Scientist: The target is a group 1 truncated hemoglobin from Pseudorhodoplanes: MRRSLYDSIGGFGTISKIVLSFYGKVLESEDAAPYFADVDMQQLIDHQTKFICSLLGGPASFTDDQIRLAHRSINVTDDAFNHIAALFVEALNDAKLPAADIDAIAKAFEAKRPLIVPR

The starting binder is an antibody Fv: VH: QVQLVQSGPEVKKPGASVKVSCKASGYTFTDNSISWVRQAPGQGLEWLGWIRVSYGIVNYAQKFQGRVTMTTDTSTSTASMELRSLRSDDTAVYYCARELTPTNKGGRTINYNGFGPWGQGTLVTVSS VL: DIQMTQSPVSLSASVGDRVTITCRASQSILKLVNWYQQKPGRAPKLLIYYASKLDTGGPSRFSGRGSETEFSLTISSLQPEDFATYYCQQSFSNPYTFGQGTKLEIK

Predicted starting complex, target first:
Amino acid sequence: MRRSLYDSIGGFGTISKIVLSFYGKVLESEDAAPYFADVDMQQLIDHQTKFICSLLGGPASFTDDQIRLAHRSINVTDDAFNHIAALFVEALNDAKLPAADIDAIAKAFEAKRPLIVPR
Amino acid sequence: QVQLVQSGPEVKKPGASVKVSCKASGYTFTDNSISWVRQAPGQGLEWLGWIRVSYGIVNYAQKFQGRVTMTTDTSTSTASMELRSLRSDDTAVYYCARELTPTNKGGRTINYNGFGPWGQGTLVTVSS
Amino acid sequence: DIQMTQSPVSLSASVGDRVTITCRASQSILKLVNWYQQKPGRAPKLLIYYASKLDTGGPSRFSGRGSETEFSLTISSLQPEDFATYYCQQSFSNPYTFGQGTKLEIK
């Protein structure tokens, strides 16, 4: 049996720490931070941790429609998505994940661009 | 200059309701959230919730969920907080405060939830 | 709820002293900590937000530092007007809890 990427990098606990670190970077960014007005940061981190877990083969799941609905009113641009994705890769590198795992996670995240950036 | 001016002191009996108002001036009222914080005599500070003026979105502390209602009137630049089913331990000074919104060239709205300035406070006394 | 534990509860100091007040969060809150000064009979006043950013027009003798769970407020040279109660507050998770306060008194 091949382990999911979720299991191989350490599951929920590891992903939660990465997501926390990622949002620390987001809050320092003038270009990313405005997308998080009106949010409870703890709730946002919990929700995003479950989302990333789901991307990596973990127990939670999100439909494409749920992802679209969650982002419909945020008006994420392609430039903002690119910048946010770069901050996420930085957080993955800070967690010292193997390069192959970082690449796989980044590709899984990129695949969600059409659901997050409005046409 | 940014200023928040609150309604005057209130004396209430247990079981009643109170509505405290907070009139804002010196900034664009719809740009920021308003938080409500109380302080019982000789005690520390307790956050009740905030309201985002732009859309009327509220975020209440769980302790007050079901007993508190926060509203705004953009035509008068006034925020209001109503606390129902009052008890003697609701005796406190109630403050409104503007939630600090980071301002920069990109129009960034929030990632720093400091409160400033504060209103002068409204003493609410609940006694039989 | 996230608990914010301040230390010390009270402190006596002289004008000109360097004073440090600490605040510990019961979990990581990134840098989402604010510091307030309150004088008797007055509303609190914001000093520091986002752990280290001085509020506009605030005295430069006040500084903040920290991240994650450990934070501090430092007054580099205490002035007569600095004798007050100081509160830290987290803005990471509802309810946005305050520390219990540190009363700074003249020695």
């Amino acid at each position: 049996m091949r382990r999911s990427l979720y299991d191989s990098i350490g599951g929920f606990g590891t992903i939660s720490k990465i997501v926390l670190s990622f949002y620390g970077k987001v809050l320092e960014s003038e270009d990313a931070a405005p997308y998080f007005a009106d949010v409870d940061m703890q709730q946002l981190i919990d929700h995003q941790t479950k989302f990333i877990c789901s991307l990596l083969g973990g127990p939670a799941s999100f439909t494409d429609d749920q992802i679209r609905l969650a982002h419909r009113s945020i008006n994420v641009t392609d430039d903002a998505f690119n910048h946010i994705a770069a901050l996420f890769v930085e957080a993955l590198n800070d967690a010292k994940l193997p390069a192959a795992d970082i690449d796989a996670i980044a590709k899984a995240f990129e695949a969600k661009r059409p659901l997050i950036v409005p046409r | 200059q940014v200023q928040l001016v609150q309604s005057g002191p209130e004396v209430k009996k247990p079981g009643a309701s109170v509505k405290v108002s907070c009139k804002a001036s010196g900034y664009t009222f719809t740009d920021n959230s308003i938080s409500w914080v109380r302080q019982a005599p000789g005690q520390g500070l307790e956050w009740l919730g905030w309201i985002r003026v732009s859309y009327g979105i509220v975020n209440y502390a769980q302790k007050f969920q079901g007993r508190v209602t926060m509203t705004t009137d953009t035509s008068t630049s006034t925020a209001s907080m109503e606390l129902r089913s009052l008890r003697s331990d609701d005796t406190a000074v109630y403050y409104c405060a503007r939630e600090l919104t980071p301002t920069n060239k990109g129009g960034r709205t929030i990632n720093y939830n400091g409160f400033g300035p504060w209103g002068q406070g409204t003493l609410v006394t609940v006694s039989s | 709820d996230i608990q914010m534990t301040q230390s010390p509860v009270s402190l006596s100091a002289s004008v000109g002293d360097r004073v440090t007040i600490t605040c510990r969060a019961s979990q990581s809150i990134l840098k989402l900590v604010n510091w307030y000064q309150q004088k008797p009979g007055r509303a609190p006043k914001l000093l520091i937000y986002y752990a280290s950013k001085l509020d506009t027009g605030g005295p430069s003798r006040f500084s903040g530092r920290g991240s994650e769970t450990e934070f501090s407020l430092t007054i580099s040279s205490l002035q007569p007007e600095d004798f007050a109660t100081y509160y830290c507050q987290q803005s990471f998770s509802n309810p946005y809890t305050f520390g219990q306060g540190t009363k700074l008194e003249i020695k």

How does it sit?

Colleague: All structures and binding effects here are computational predictions, not measurements. HC and LC mark the binder's heavy and light chains, each numbered sequentially.

LC F92 lies against target L20, M41, Q42 and I45, pairing its backbone with M41 and Q42. LC L30 covers target L20 and G24, and LC L32 covers L27 and M41. LC K31 and Y50 engage target E28, while LC Q27 hydrogen-bonds to Q42. HC W50 and R52 meet target D38, and HC I110 rests on A37.

Scientist: What do HC T109P and N111P do in CDR-H3?

Colleague: Predicted binding is improved, and this design becomes the running best. HC N111 only grazes target L27 and A33, whereas proline packs against A33 and A37. HC 109 stays marginal. HC N104 and Y112 gain hydrogen bonds to the backbone of target E30 and L27, respectively, and HC I110 packs against E30. The prolines may stiffen the loop in a useful shape, though their contributions are not separated.

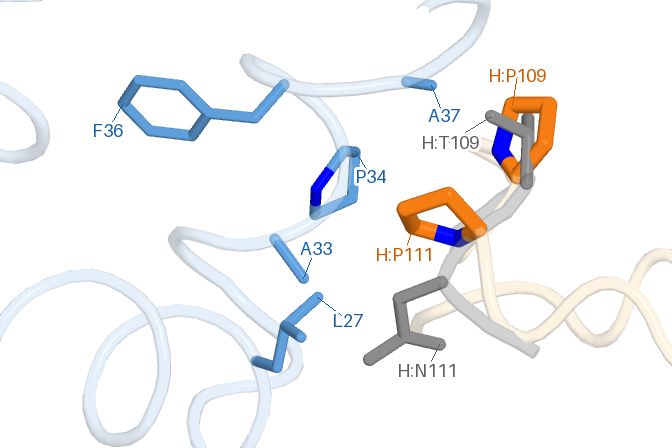
HC T109P and N111P near target L27, A33, P34, F36 and A37, with old side chains gray, new ones orange and target residues blue. These views use one predicted model apiece and draw its polar contacts as dashes; the discussion ignores those that don't recur across predictions.

Scientist: With those prolines kept, what about HC G106Y and G114V?

Colleague: Predicted binding is much weaker. Neither CDR-H3 glycine has a steady contact. The tyrosine and HC K105 now reach target E30, but HC I110 loses it, and LC Y96 loses a hydrogen bond to target D40. Glycine permits backbone angles that the loop may need.

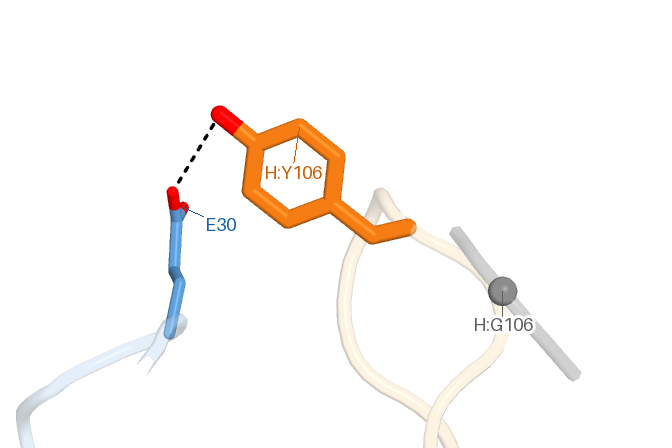
HC G106Y by target E30, with the old binder laid onto the new pose.

Scientist: And HC G114V with HC K105R?

Colleague: That design is inferior by the score. Arginine brushes target E30, where lysine has no steady contact, the valine again finds no partner, and HC I110 comes off E30. Both designs carrying the valine fall behind, but neither isolates it.

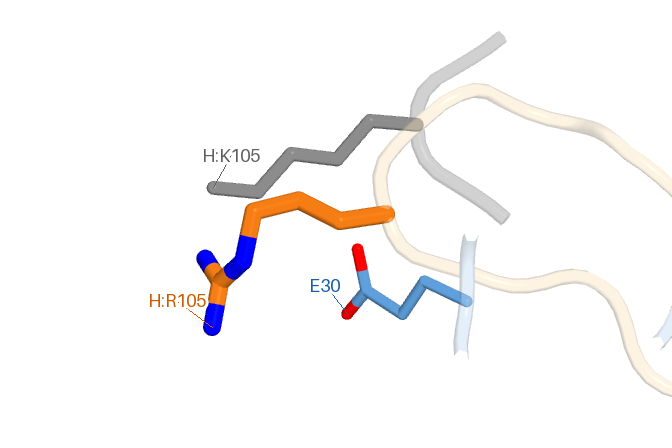
HC K105R by target E30, with the old binder overlaid on the new pose.

Scientist: How do LC L32Y and Y96K fare?

Colleague: The modelled interface deteriorates sharply, and no reliable binding position emerges. LC L32 in CDR-L1 normally fits against target L27 and M41, where tyrosine may be too bulky. The lysine replaces a CDR-L3 tyrosine bonded to target D40. Either could be responsible.

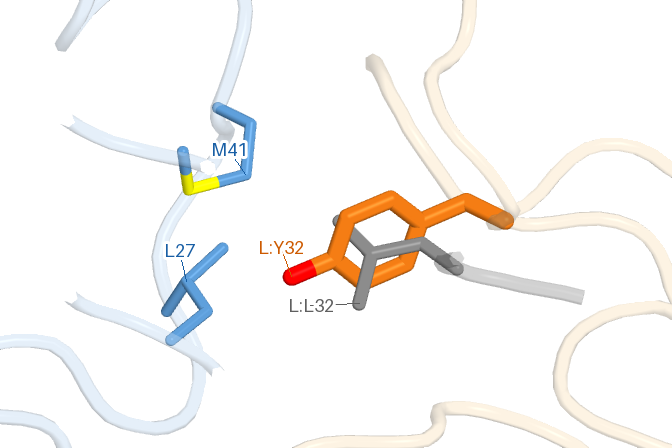
LC L32Y beside target L27 and M41.

Scientist: What about LC F92Y and S93I in CDR-L3?

Colleague: Predicted binding is greatly reduced, with the placement too uncertain to read new contacts. A hydroxyl on LC F92 could be costly to bury among target L20, M41 and I45. Isoleucine might also crowd target Q42, which the small serine lies against.

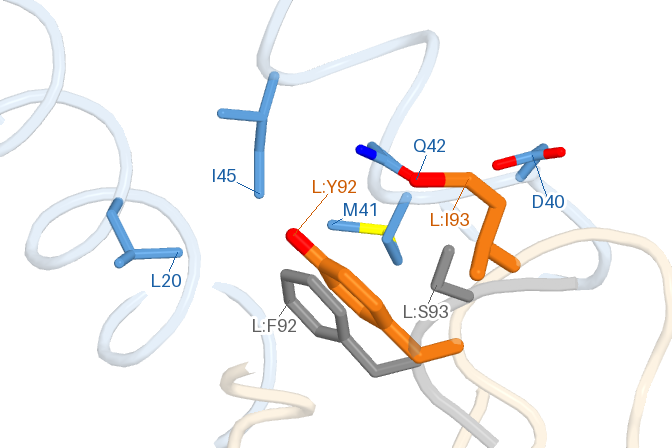
LC F92Y and S93I with target L20, D40, M41, Q42 and I45.

Scientist: Suppose the substitutions are HC T103V and P111G?

Colleague: Predicted binding is essentially unchanged, so the running best stays. HC 103 has no steady contact either way. Glycine gives up the proline's packing on target A33 and A37, and HC N104 leaves E30. However, the pose shifts, bringing HC R108 onto target A33 and HC P109 onto L27 and M41, which plausibly compensates.

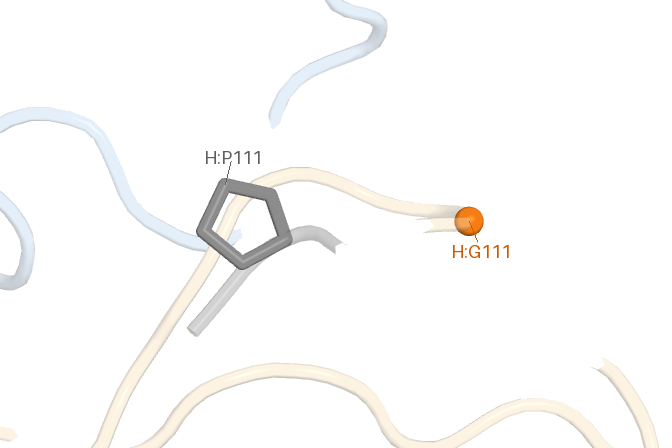
HC P111G, with the old binder laid onto the new pose and no target residue close enough to draw.

Scientist: What happens with HC G106Y and LC N94Y?

Colleague: This is expected to be a weaker binder. HC Y106 only skims target D31. LC Y94 keeps the asparagine's backbone hydrogen bond to target D40 and adds packing there. But LC L32 loses target M41, and LC F92 and S93 lose their backbone bond and packing, respectively, with Q42. Gains at the D40 loop seem a poor exchange for that grip on the helix.

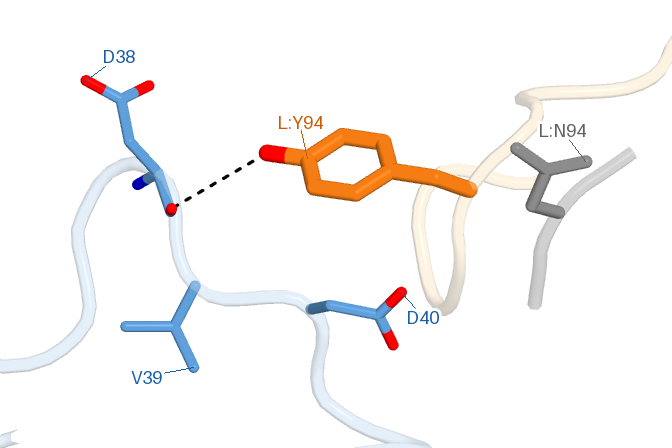
LC N94Y near target D38, V39 and D40.

Scientist: And LC K31P with Y96F?

Colleague: It is far inferior by the score. Proline removes the CDR-L1 salt bridge to target E28, and phenylalanine lacks the hydroxyl for bonding to D40. Neither makes a steady contact, so two acidic groups lose partners at once. Proline may also distort the loop.

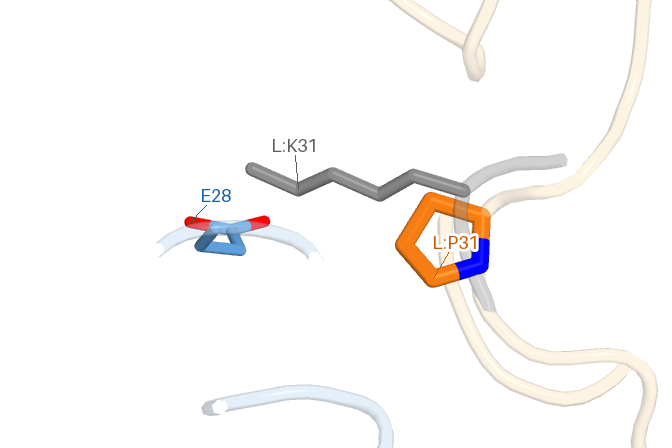
LC K31P next to target E28.

Scientist: How about HC R108Q and Y112W?

Colleague: The score hardly moves, and neither is kept. Glutamine lies against target P34 as arginine does, suggesting that this contact needs no charge. Tryptophan preserves the hydrogen bond to the backbone of target L27 and adds packing on E30, without evident benefit.

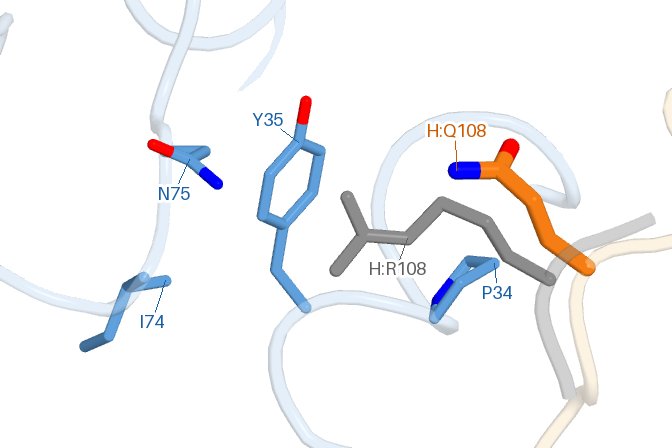
HC R108Q with target P34, Y35, I74 and N75.

Scientist: What comes of HC P109I and LC S93D?

Colleague: Predicted binding is far weaker, and the complex cannot be modelled with confidence. HC P109 makes only glancing contact with target P34 and A37, but may shape CDR-H3. Aspartate replaces the serine against target Q42 and could be repelled by nearby D40.

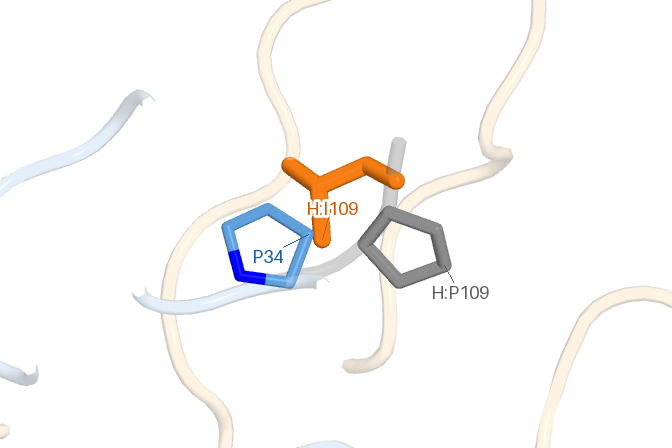
HC P109I near target P34, with the variant laid onto the earlier pose.

Scientist: And LC S93R with N94P?

Colleague: The modelled interface deteriorates badly, again without a dependable pose. Arginine may not fit the serine's place against target Q42. Proline has no backbone NH and restricts the chain, which could break the backbone bond from LC 94 to target D40.

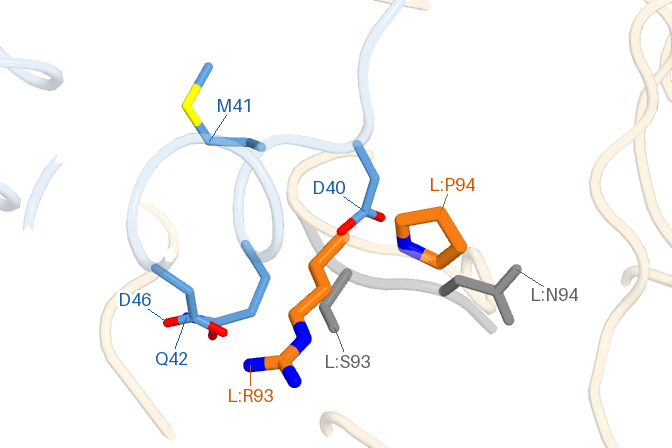
LC S93R and N94P on the earlier pose, with target D40, M41, Q42 and D46.

Scientist: What do HC N104T and LC Y50R give?

Colleague: Predicted binding is about the same, and neither carries forward. Threonine still packs on target E30 but loses the backbone bond. In CDR-L2, arginine trades the tyrosine's contacts with target L27 and E28 for a hydrogen bond to L27's backbone. HC Y112 switches its bonding to the backbone of target F36 and V39, while HC I110 leaves E30. Gains and losses appear to cancel.

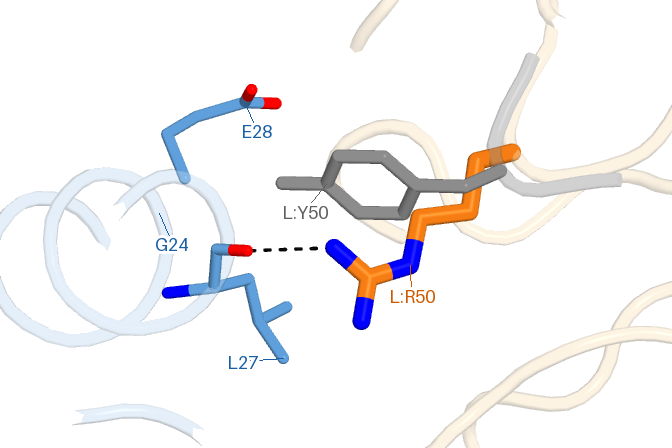
LC Y50R by target G24, L27 and E28.

Scientist: How does HC Y112R with LC V33L compare?

Colleague: It is superior by the score and becomes the running best. Arginine keeps the tyrosine's bond to the backbone of target L27, adds one to that of E28, and forms a salt bridge with E30. A positive group that donates several hydrogen bonds suits this acidic helix end. HC R108 also bonds to target Y35, while LC Y96 releases D40. LC 33 has no steady contact before or after, so arginine is the likelier cause, though it is not isolated.

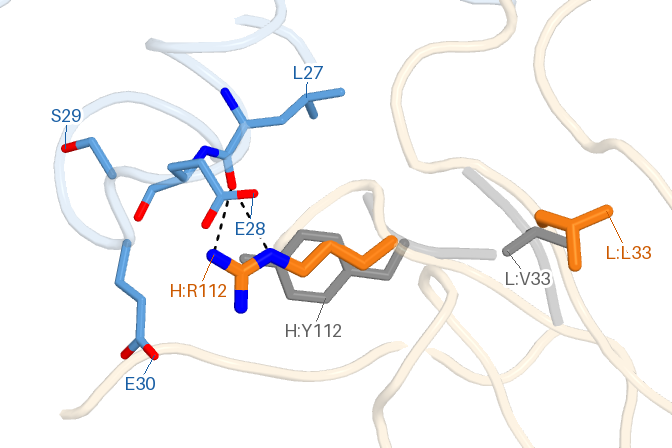
HC Y112R and LC V33L, with target L27, E28, S29 and E30.

Scientist: On that design, what about HC I110L and LC S93M?

Colleague: Predicted binding is sharply reduced. Leucine loses the isoleucine's packing on target E30 and merely grazes A37, while methionine retains the serine's contact with Q42. LC Y96 regains target D40, but HC R108 loses packing on Y35 and HC R112 its bond to E28's backbone. The altered branching may unsettle CDR-H3, or methionine may fit poorly.

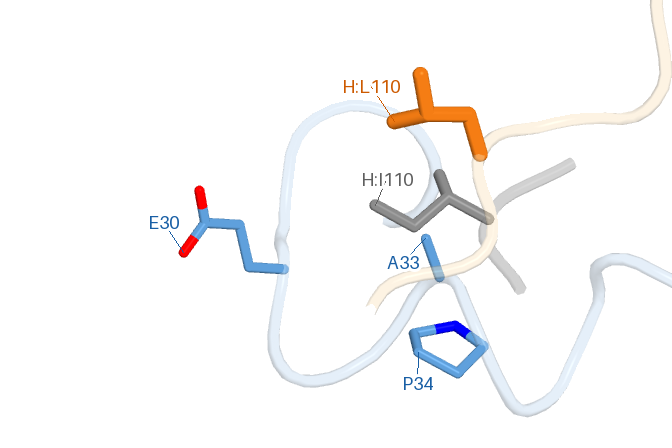
HC I110L near target E30, A33 and P34.

Scientist: And HC K105R with LC P95S?

Colleague: Predicted binding is weaker. Arginine again only brushes target E30, and LC 95 has no steady contact as either residue. The pose shifts, adding contacts with target L20, D38 and D40, but HC R108 leaves Y35 and HC I110 leaves E30. The proline may help hold CDR-L3 in shape.

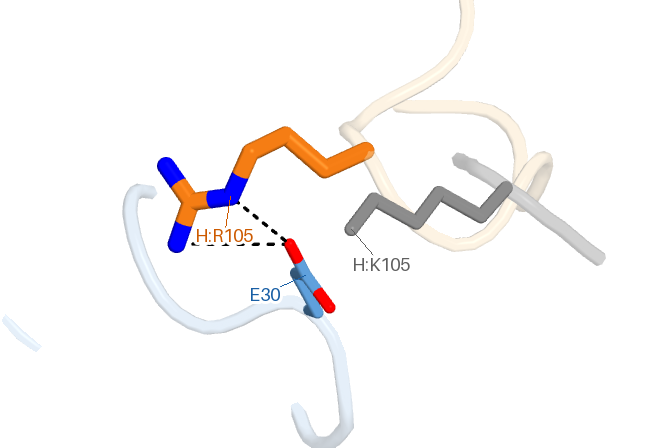
HC K105R near target E30, with the old binder superimposed on the new pose.

Scientist: Which design is best overall?

Colleague: The one carrying HC T109P, N111P and Y112R with LC V33L. It is expected to be a much stronger binder than the start, and its interface is modelled confidently.

Its sequence is: VH: QVQLVQSGPEVKKPGASVKVSCKASGYTFTDNSISWVRQAPGQGLEWLGWIRVSYGIVNYAQKFQGRVTMTTDTSTSTASMELRSLRSDDTAVYYCARELTPTNKGGRPIPRNGFGPWGQGTLVTVSS VL: DIQMTQSPVSLSASVGDRVTITCRASQSILKLLNWYQQKPGRAPKLLIYYASKLDTGGPSRFSGRGSETEFSLTISSLQPEDFATYYCQQSFSNPYTFGQGTKLEIK

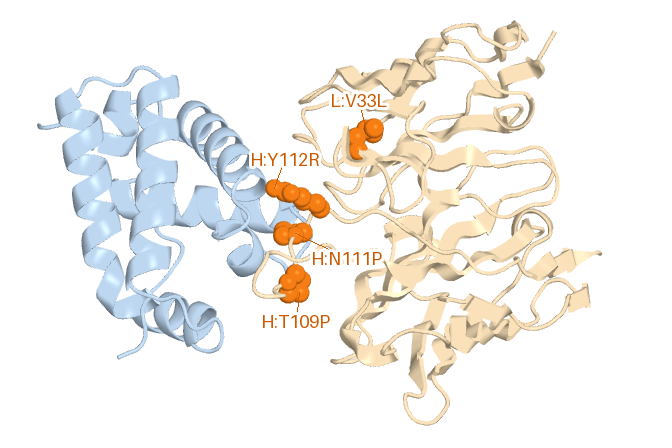
The final complex, with the target pale blue, the binder pale orange and side chains that differ from the start as orange spheres.

Scientist: So what does this target want from a binder?

Colleague: The predictions favor hydrophobic side chains at LC L30, L32 and F92 over the target's L20, L27, M41 and I45 patch, with a small LC S93 beside Q42. They favor positive partners for the target's acids: LC K31 for E28, HC R112 for E30 and HC R52 for D38. In CDR-H3, they favor prolines at HC 109 and 111 with I110 between them, although glycine at 111 is tolerated in a shifted pose.

Designs that replace LC S93, enlarge LC L32 or F92, put proline at LC 31 or 94, or give up HC G106 or G114 all have weaker predicted binding. Those substitutions come in pairs, so individual blame is uncertain, but the predictions favor avoiding them.